User: The target is a nitroreductase family deazaflavin-dependent oxidoreductase from Actinoplanes sp. TBRC 11911.

Target sequence: MLVSSNNPIIDRFRSNAGVLGGHWEGKTTLLLHTPGRKTGRELVHPLVAAPYGDDSYVICGSQGGAPDDPQWFANLEAVAGPVTIELGTDTLKADHREFRPGRDEDWARLYDVFGAYWPDAAEYEKKTDRQFPVAVITPR

Starting nanobody, numbered sequentially like the target: QVQLQESGGGLVQPGGSLRLSCAASGTIISLIGMGWYRQAPGKERELVASILSGGRTYYAESVEGRFTISRDNVKNTLYLQMNSLKPEDTAMYYCRDYVNNSWGQGTQVTVSS

Predicted complex (target, then binder):
Amino acid sequence: MLVSSNNPIIDRFRSNAGVLGGHWEGKTTLLLHTPGRKTGRELVHPLVAAPYGDDSYVICGSQGGAPDDPQWFANLEAVAGPVTIELGTDTLKADHREFRPGRDEDWARLYDVFGAYWPDAAEYEKKTDRQFPVAVITPR
Amino acid sequence: QVQLQESGGGLVQPGGSLRLSCAASGTIISLIGMGWYRQAPGKERELVASILSGGRTYYAESVEGRFTISRDNVKNTLYLQMNSLKPEDTAMYYCRDYVNNSWGQGTQVTVSS
């Protein structure tokens, strides 16, 4: 059972079987759960989830083009085991692997997967000089 | 079956220029993201430059301003123009098709006086 939140996007996701509509019409989204680094309190993030391969998704730390990477990306990367996601009506454990520009060989390829799925990423790029990290999420 | 064939490598003095080519078959490069990578002996392979499916380009900090990625859709060929070459650019250079995750065999670039 998922708890109600102050974020109307999360509430819409949960009340509508994972379908957001509107700006996200026709796009897969998921809710990512991460522990807060200072408090350990679980935080929930609605994200576009670009299909990748047969069983995985690429998510992106674009934060709409904000100047810094989102804290949730660092929180995700710090988790040694699987994380919790919500996808459709399911709450699932998922494996995760993070790819950062300048660090990881596969970053540009995986970012291209995301950007082809979510073209708004190009508009986010206009707002900042940072390159956006991505993660591959694989439900168990 | 995607095939990628690199060419254009060679021996060049510091400050010189080379243009690498990656001839592709089995895919249409105007529709996909592609990149150039390099690997020096004893080092991990690293991204040098990418041209994404939407046409945007990205460069490693070490080459920005000196290297230019481009493609010729008629010849179905990806290029890397390398200017102001330095000894640290010495490596085997590979092109990569991001959709099929295919690699070429590589072309050697050696920058030495």

Advisor: All structures and binding effects here are computed predictions, and experiments might show something different.

User: In the nanobody's CDR2, Ser53 hydrogen-bonds to target Asp112 through backbone and side chain. Categorise serine 53 to threonine: affinity-enhancing, affinity-reducing, or affinity-neutral.

Advisor: Affinity-neutral, as predicted, so the working design stays. Threonine keeps the hydroxyl and the hydrogen bonds. It adds contact with target Ala116, and binder Arg96 settles against target Arg109, without clear benefit.

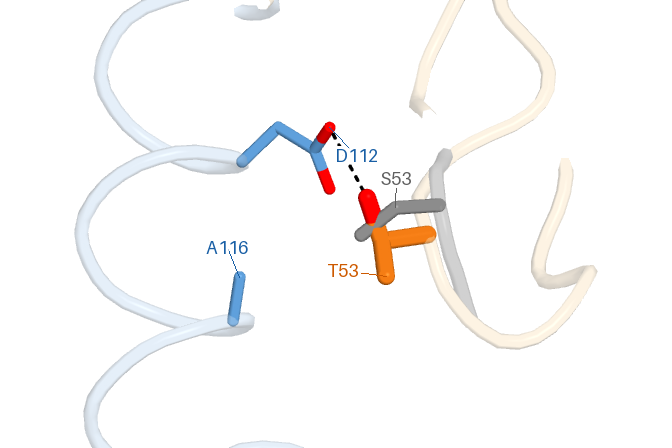
Serine 53 to threonine near Asp112 and Ala116, with the old side chain gray, the new orange and target residues blue. Dashes in these pictures mark polar contacts in a single prediction; the description keeps to bonds found in a majority of the models.

User: Do leucine 52 to tyrosine, arginine 56 to valine, tyrosine 59 to serine and arginine 96 to tyrosine push affinity up or down? Leu52 rests on target Tyr111 and Asp112, and Tyr59 has no steady contact. Arg56 and CDR3's Arg96 form salt bridges with target Glu125 and Asp106, respectively.

Advisor: Sharply down in the prediction, with no reliable pose. Losing the positive partners of those acidic residues is a plausible cause.

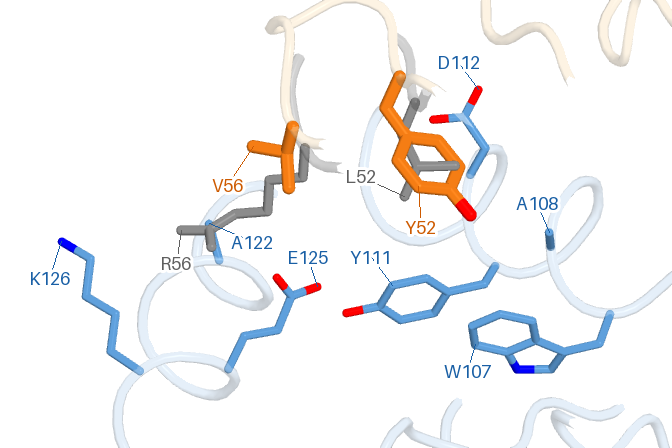
Leucine 52 to tyrosine and arginine 56 to valine, overlaid on the earlier pose near target Tyr111, Asp112 and Glu125.

User: Is combining serine 53 to tyrosine, arginine 56 to phenylalanine, tyrosine 58 to glutamate and arginine 96 to lysine a downgrade? Besides the contacts already described, this involves CDR2's Tyr58, which lies against target Trp107 and Gln131.

Advisor: Yes, a large predicted downgrade, with no dependable placement. Lysine keeps the charge at 96, but CDR2 loses a small hydroxyl side chain and a positive charge while gaining an acid. The effects cannot be separated.

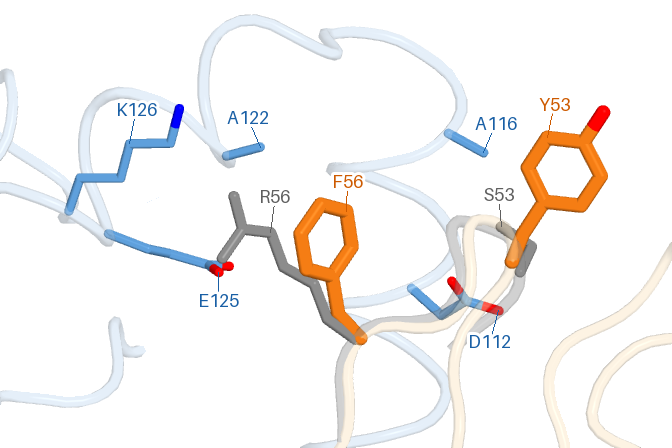
Serine 53 to tyrosine and arginine 56 to phenylalanine, overlaid on the earlier pose near target Asp112 and Glu125.

User: Categorise serine 53 to valine alone, again at the hydrogen bonds to target Asp112.

Advisor: Strongly affinity-reducing in the model, which cannot place the binder confidently. Valine is shaped much like the tolerated threonine but lacks its hydroxyl, suggesting that the side-chain hydrogen bond to the carboxylate is what matters.

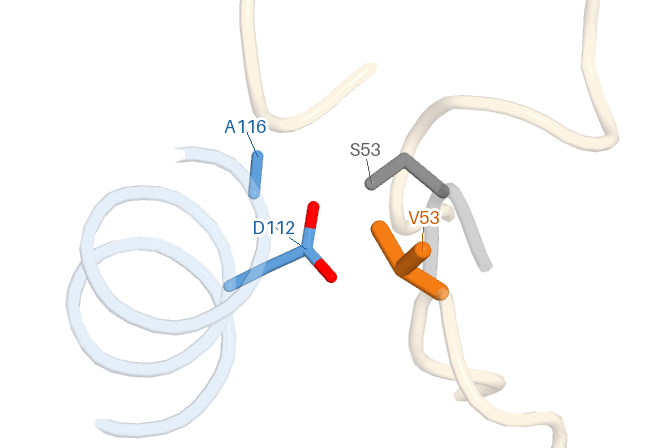
Serine 53 to valine beside target Asp112 and Ala116.

User: I'd welcome your opinion on serine 53 to glycine with tyrosine 58 to aspartate, at the contacts with target Asp112, Trp107 and Gln131. Up or down?

Advisor: Far down, computationally, and the pose is uncertain. Glycine removes the hydroxyl, while aspartate would put a charge against the target's largely nonpolar tryptophan. Either could be responsible.

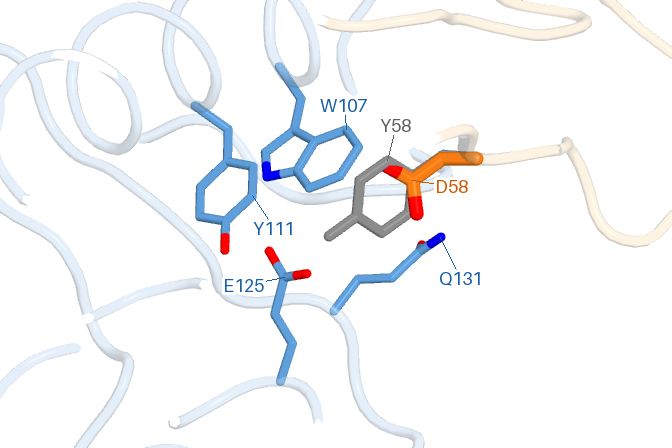
Tyrosine 58 to aspartate, overlaid on the earlier pose near target Trp107 and Gln131.

User: Should tyrosine 58 to isoleucine, replacing the ring against target Trp107 and Gln131, be considered a downgrade?

Advisor: No, a predicted upgrade, and it becomes the working design. Ile58 gives up Gln131 but still meets Trp107, so a compact hydrophobic side chain apparently suits this spot. Binder Arg96 also gains a hydrogen bond to the target's Glu105 backbone and contact with Arg109, perhaps through a small shift in seating.

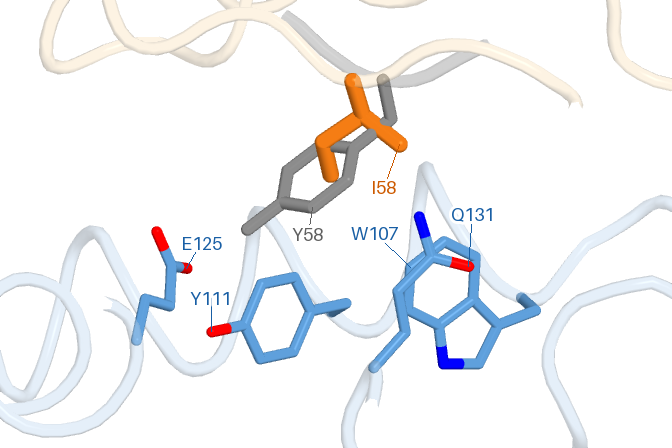
Tyrosine 58 to isoleucine near target Trp107 and Gln131.

User: Categorise serine 50 to leucine, arginine 56 to tryptophan, isoleucine 58 to threonine and arginine 96 to tryptophan together. CDR2's Ser50 grazes target Ala108, Ile58 meets Trp107, and the arginines hold their salt bridges, with Arg56 now also touching target Ala122.

Advisor: Heavily affinity-reducing, by prediction, with no trustworthy pose. Bulky tryptophans cannot supply the lost charges, and threonine makes position 58 more polar. All may contribute.

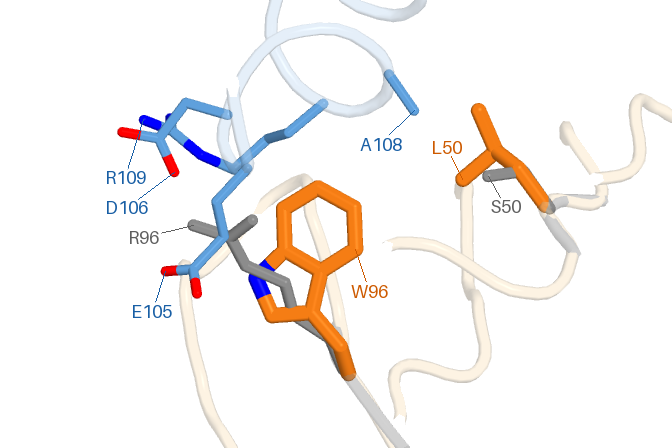
Arginine 96 to tryptophan and serine 50 to leucine, overlaid on the earlier pose near target Asp106 and Ala108.

User: Which way does affinity go with glycine 33 to asparagine, leucine 52 to methionine, arginine 56 to lysine and tyrosine 59 to arginine? CDR1's Gly33 hydrogen-bonds through its backbone to target Asp112. Leu52 contacts target Tyr111 and Asp112, Arg56 pairs with Glu125, and Tyr59 brushes Gln131.

Advisor: Steeply down, the model suggests, and it settles on no pose. Methionine and lysine are fairly conservative. A side chain at 33 might crowd the backbone's approach to Asp112, though that is not isolated.

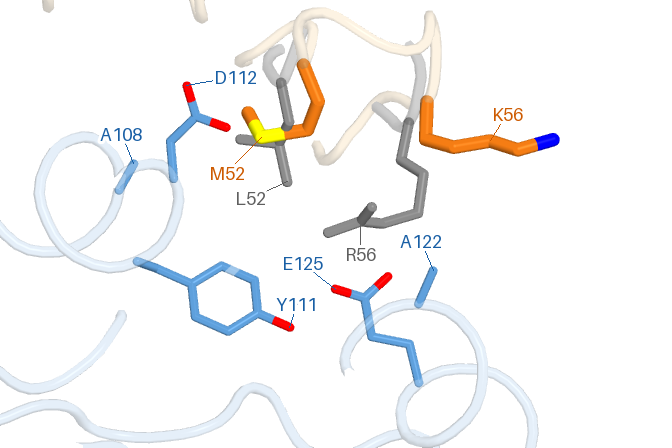
Arginine 56 to lysine and leucine 52 to methionine, overlaid on the earlier pose near target Tyr111 and Glu125.

User: CDR3's Tyr98 lies across target Ala108, Arg109 and Asp112. Is tyrosine 98 to glutamine a downgrade?

Advisor: Yes, a severe predicted one, leaving no credible pose. The broad ring probably covers this face of the target helix in a way that slim, flexible glutamine cannot.

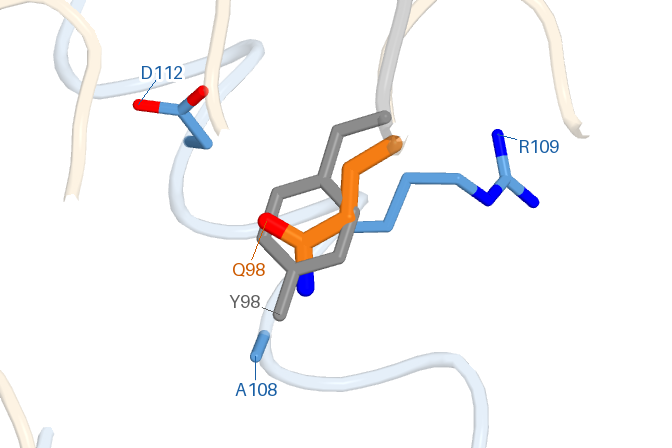
Tyrosine 98 to glutamine, overlaid on the earlier pose near target Ala108, Arg109 and Asp112.

User: Categorise leucine 52 to phenylalanine, arginine 96 to threonine, tyrosine 98 to methionine and asparagine 101 to isoleucine. Leu52 sits by target Tyr111, Arg96 pairs with Asp106, and both Tyr98 and CDR3's Asn101 touch target Arg109.

Advisor: Predicted to be strongly affinity-reducing, with the placement unresolved. CDR3 loses its ring and its salt bridge together, which could suffice whatever the other substitutions do.

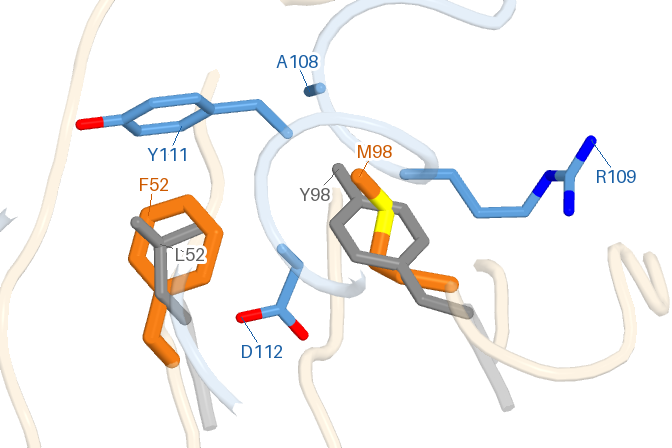
Leucine 52 to phenylalanine and tyrosine 98 to methionine, overlaid on the earlier pose near target Arg109, Tyr111 and Asp112.

User: Gly33 and Tyr98 both contact target Asp112. Does glycine 33 to glutamate with tyrosine 98 to asparagine move affinity up or down?

Advisor: Well down in the modelling, without a convincing pose. Glutamate would bring negative charge near Asp112, and asparagine probably shares glutamine's shortcomings at 98.

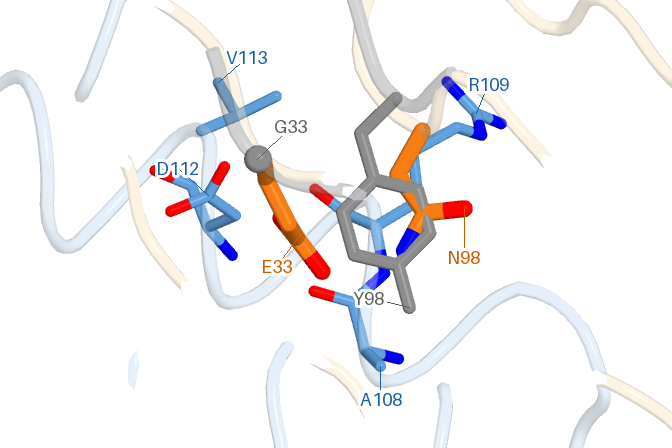
Tyrosine 98 to asparagine and glycine 33 to glutamate, overlaid on the earlier pose near target Arg109 and Asp112.

User: Would serine 53 to tyrosine with arginine 56 to leucine be a downgrade? The old residues bond to target Asp112 and Glu125, respectively.

Advisor: Yes, a major computed downgrade, and no pose is secure. Tyrosine's hydroxyl probably sits too far out to replace serine's, and leucine cannot form a salt bridge.

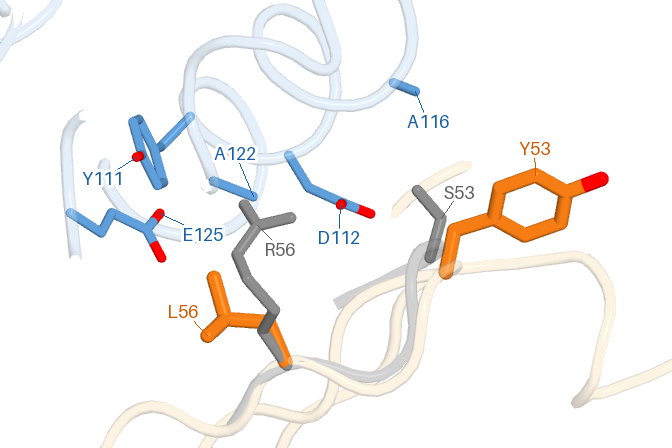
Serine 53 to tyrosine and arginine 56 to leucine, overlaid on the earlier pose near target Asp112 and Glu125.

User: Categorise tyrosine 59 to phenylalanine, at a CDR2 position that only skims target Gln131.

Advisor: Affinity-neutral in the prediction, so it is not kept. Phe59 skims Gln131 in the same way, implying that the hydroxyl contributes little.

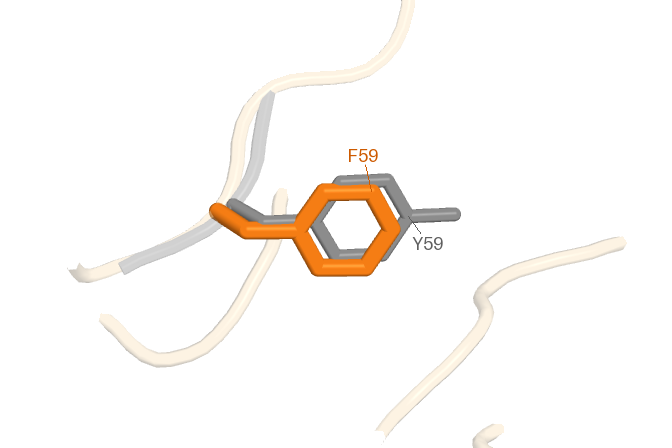
Tyrosine 59 to phenylalanine, with no target residue close enough to draw.

User: What is your opinion of serine 53 to threonine with valine 99 to arginine: up or down? Ser53 bonds to target Asp112, while CDR3's Val99 has no steady contact.

Advisor: Up, as modelled, and both enter the working design. Thr53 keeps the hydrogen bonds and adds contact with target Ala116, while Arg99 finds no stable partner. Threonine alone was neutral in the starting design, so the contacts do not fully explain the gain.

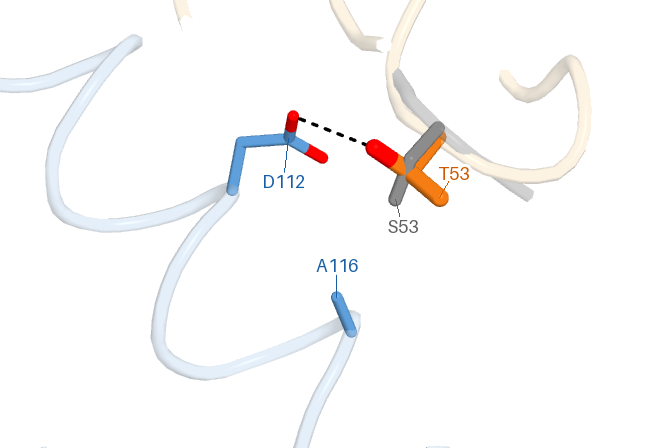
Serine 53 to threonine beside target Asp112 and Ala116.

User: Do arginine 56 to glycine, tyrosine 59 to threonine, tyrosine 98 to arginine and asparagine 101 to alanine amount to a downgrade? Arg56 pairs with target Glu125, Tyr59 brushes Gln131, and Tyr98 and Asn101 lie against target Arg109.

Advisor: Yes, a large one is predicted, with no reliable arrangement. Glycine cannot keep the salt bridge, and Arg98 would replace the ring with a positive charge beside the target's own arginine. Both are plausible causes.

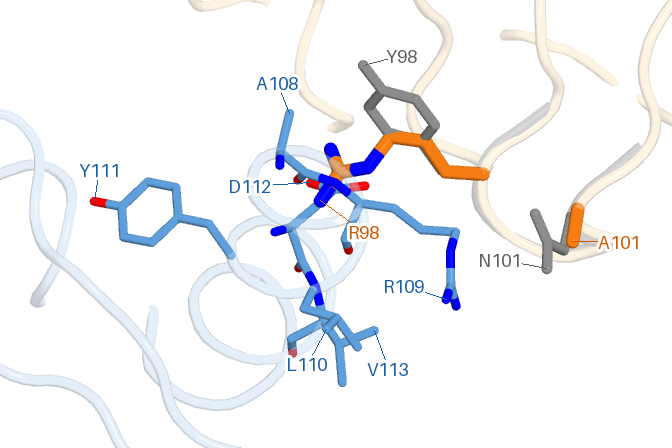
Tyrosine 98 to arginine and asparagine 101 to alanine, overlaid on the earlier pose near target Arg109 and Asp112.

User: Categorise arginine 56 to glutamate, tyrosine 59 to alanine, arginine 96 to histidine and tyrosine 98 to phenylalanine. The arginines pair with target Glu125 and Asp106, Tyr59 grazes Gln131, and Tyr98 covers Ala108, Arg109 and Asp112.

Advisor: Strongly affinity-reducing by prediction, with the nanobody in a different pose. Glu56 now pairs with target Arg109, Phe98 meets target Asp112 and Ala116, and Ala59 and His96 lack steady contacts. Reversing the charge facing Glu125 may help displace the binder, so this says little about phenylalanine alone.

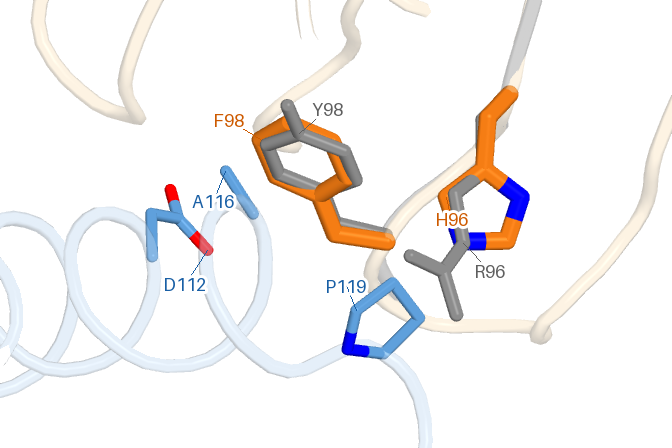
Tyrosine 98 to phenylalanine and arginine 96 to histidine near target Asp112, Ala116 and Pro119, with the old binder overlaid on the new pose.

User: CDR1's Ile29 has no steady target contact. Does isoleucine 29 to valine push affinity up or down?

Advisor: Neither direction, it seems from the prediction, and the working design stays. Val29 has no lasting contact either, so trimming this side chain probably goes unnoticed.

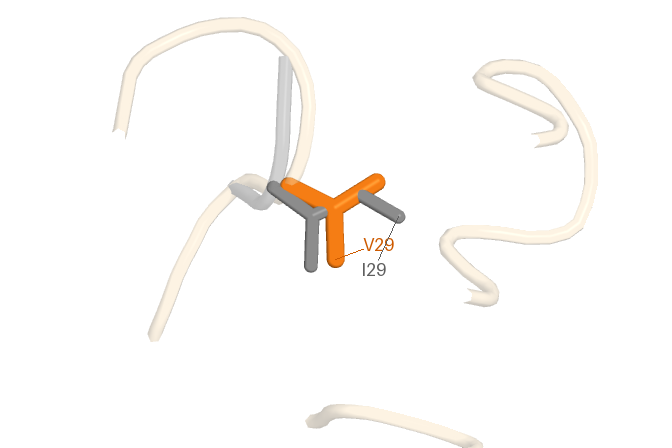
Isoleucine 29 to valine, with no target residue near enough to show.

User: Should isoleucine 32 to threonine in CDR1, glycine 54 to serine and threonine 57 to leucine in CDR2, and asparagine 101 to aspartate be considered a downgrade? Only Asn101 has a steady contact, with target Arg109.

Advisor: No, a predicted upgrade, and all are kept. Asp101 adds a salt bridge to Arg109, Thr32 and Ser54 lightly touch target Asp112, and Leu57 has no steady partner. Binder Leu47 loses contact with target Trp107, Arg56 with Ala122, and Arg96 its hydrogen bond to Glu105. The new charge pair is an attractive explanation, especially with binder Arg96 also near Arg109, but no variant isolates it.

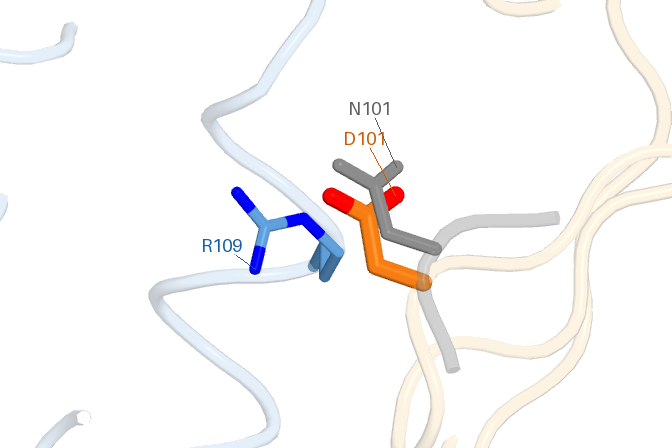
Asparagine 101 to aspartate beside target Arg109.

User: Which design is best overall, and what does this target want?

Advisor: That working design is best, predicted to be far better than the start and with a confidently modelled interface.

Final sequence: QVQLQESGGGLVQPGGSLRLSCAASGTIISLTGMGWYRQAPGKERELVASILTSGRLIYAESVEGRFTISRDNVKNTLYLQMNSLKPEDTAMYYCRDYRNDSWGQGTQVTVSS

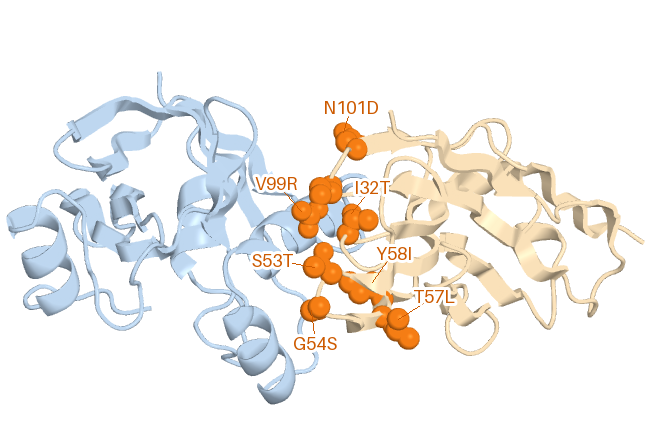
The whole final complex, with the target pale blue, the binder pale orange and side chains that differ from the start as orange spheres.

The predictions favor a binder built around the target's helical stretch from Asp106 to Asp112. Asp112 takes hydrogen bonds from the binder's Gly33 backbone and from a small hydroxyl residue, serine or threonine, at 53. Binder Tyr98 spans the helix face, Leu52 meets target Tyr111, and hydrophobic Ile58 suits target Trp107. From the framework, Leu47 rests on target Ala108, while Tyr37, Arg45 and Trp103 gather around the target's loop residue Glu105, though none of these framework positions was varied.

The favored designs also match charges, with binder Arg56 facing Glu125, Arg96 facing Asp106 and Asp101 facing Arg109, although the evidence for each comes from combined substitutions. Conservative changes at binder positions 29 and 59 appear tolerated. The predictions argue most directly against losing the hydroxyl at 53 or the ring at 98, and more tentatively against adding a side chain at 33, putting an acid at 58, or replacing the arginines at 56 and 96.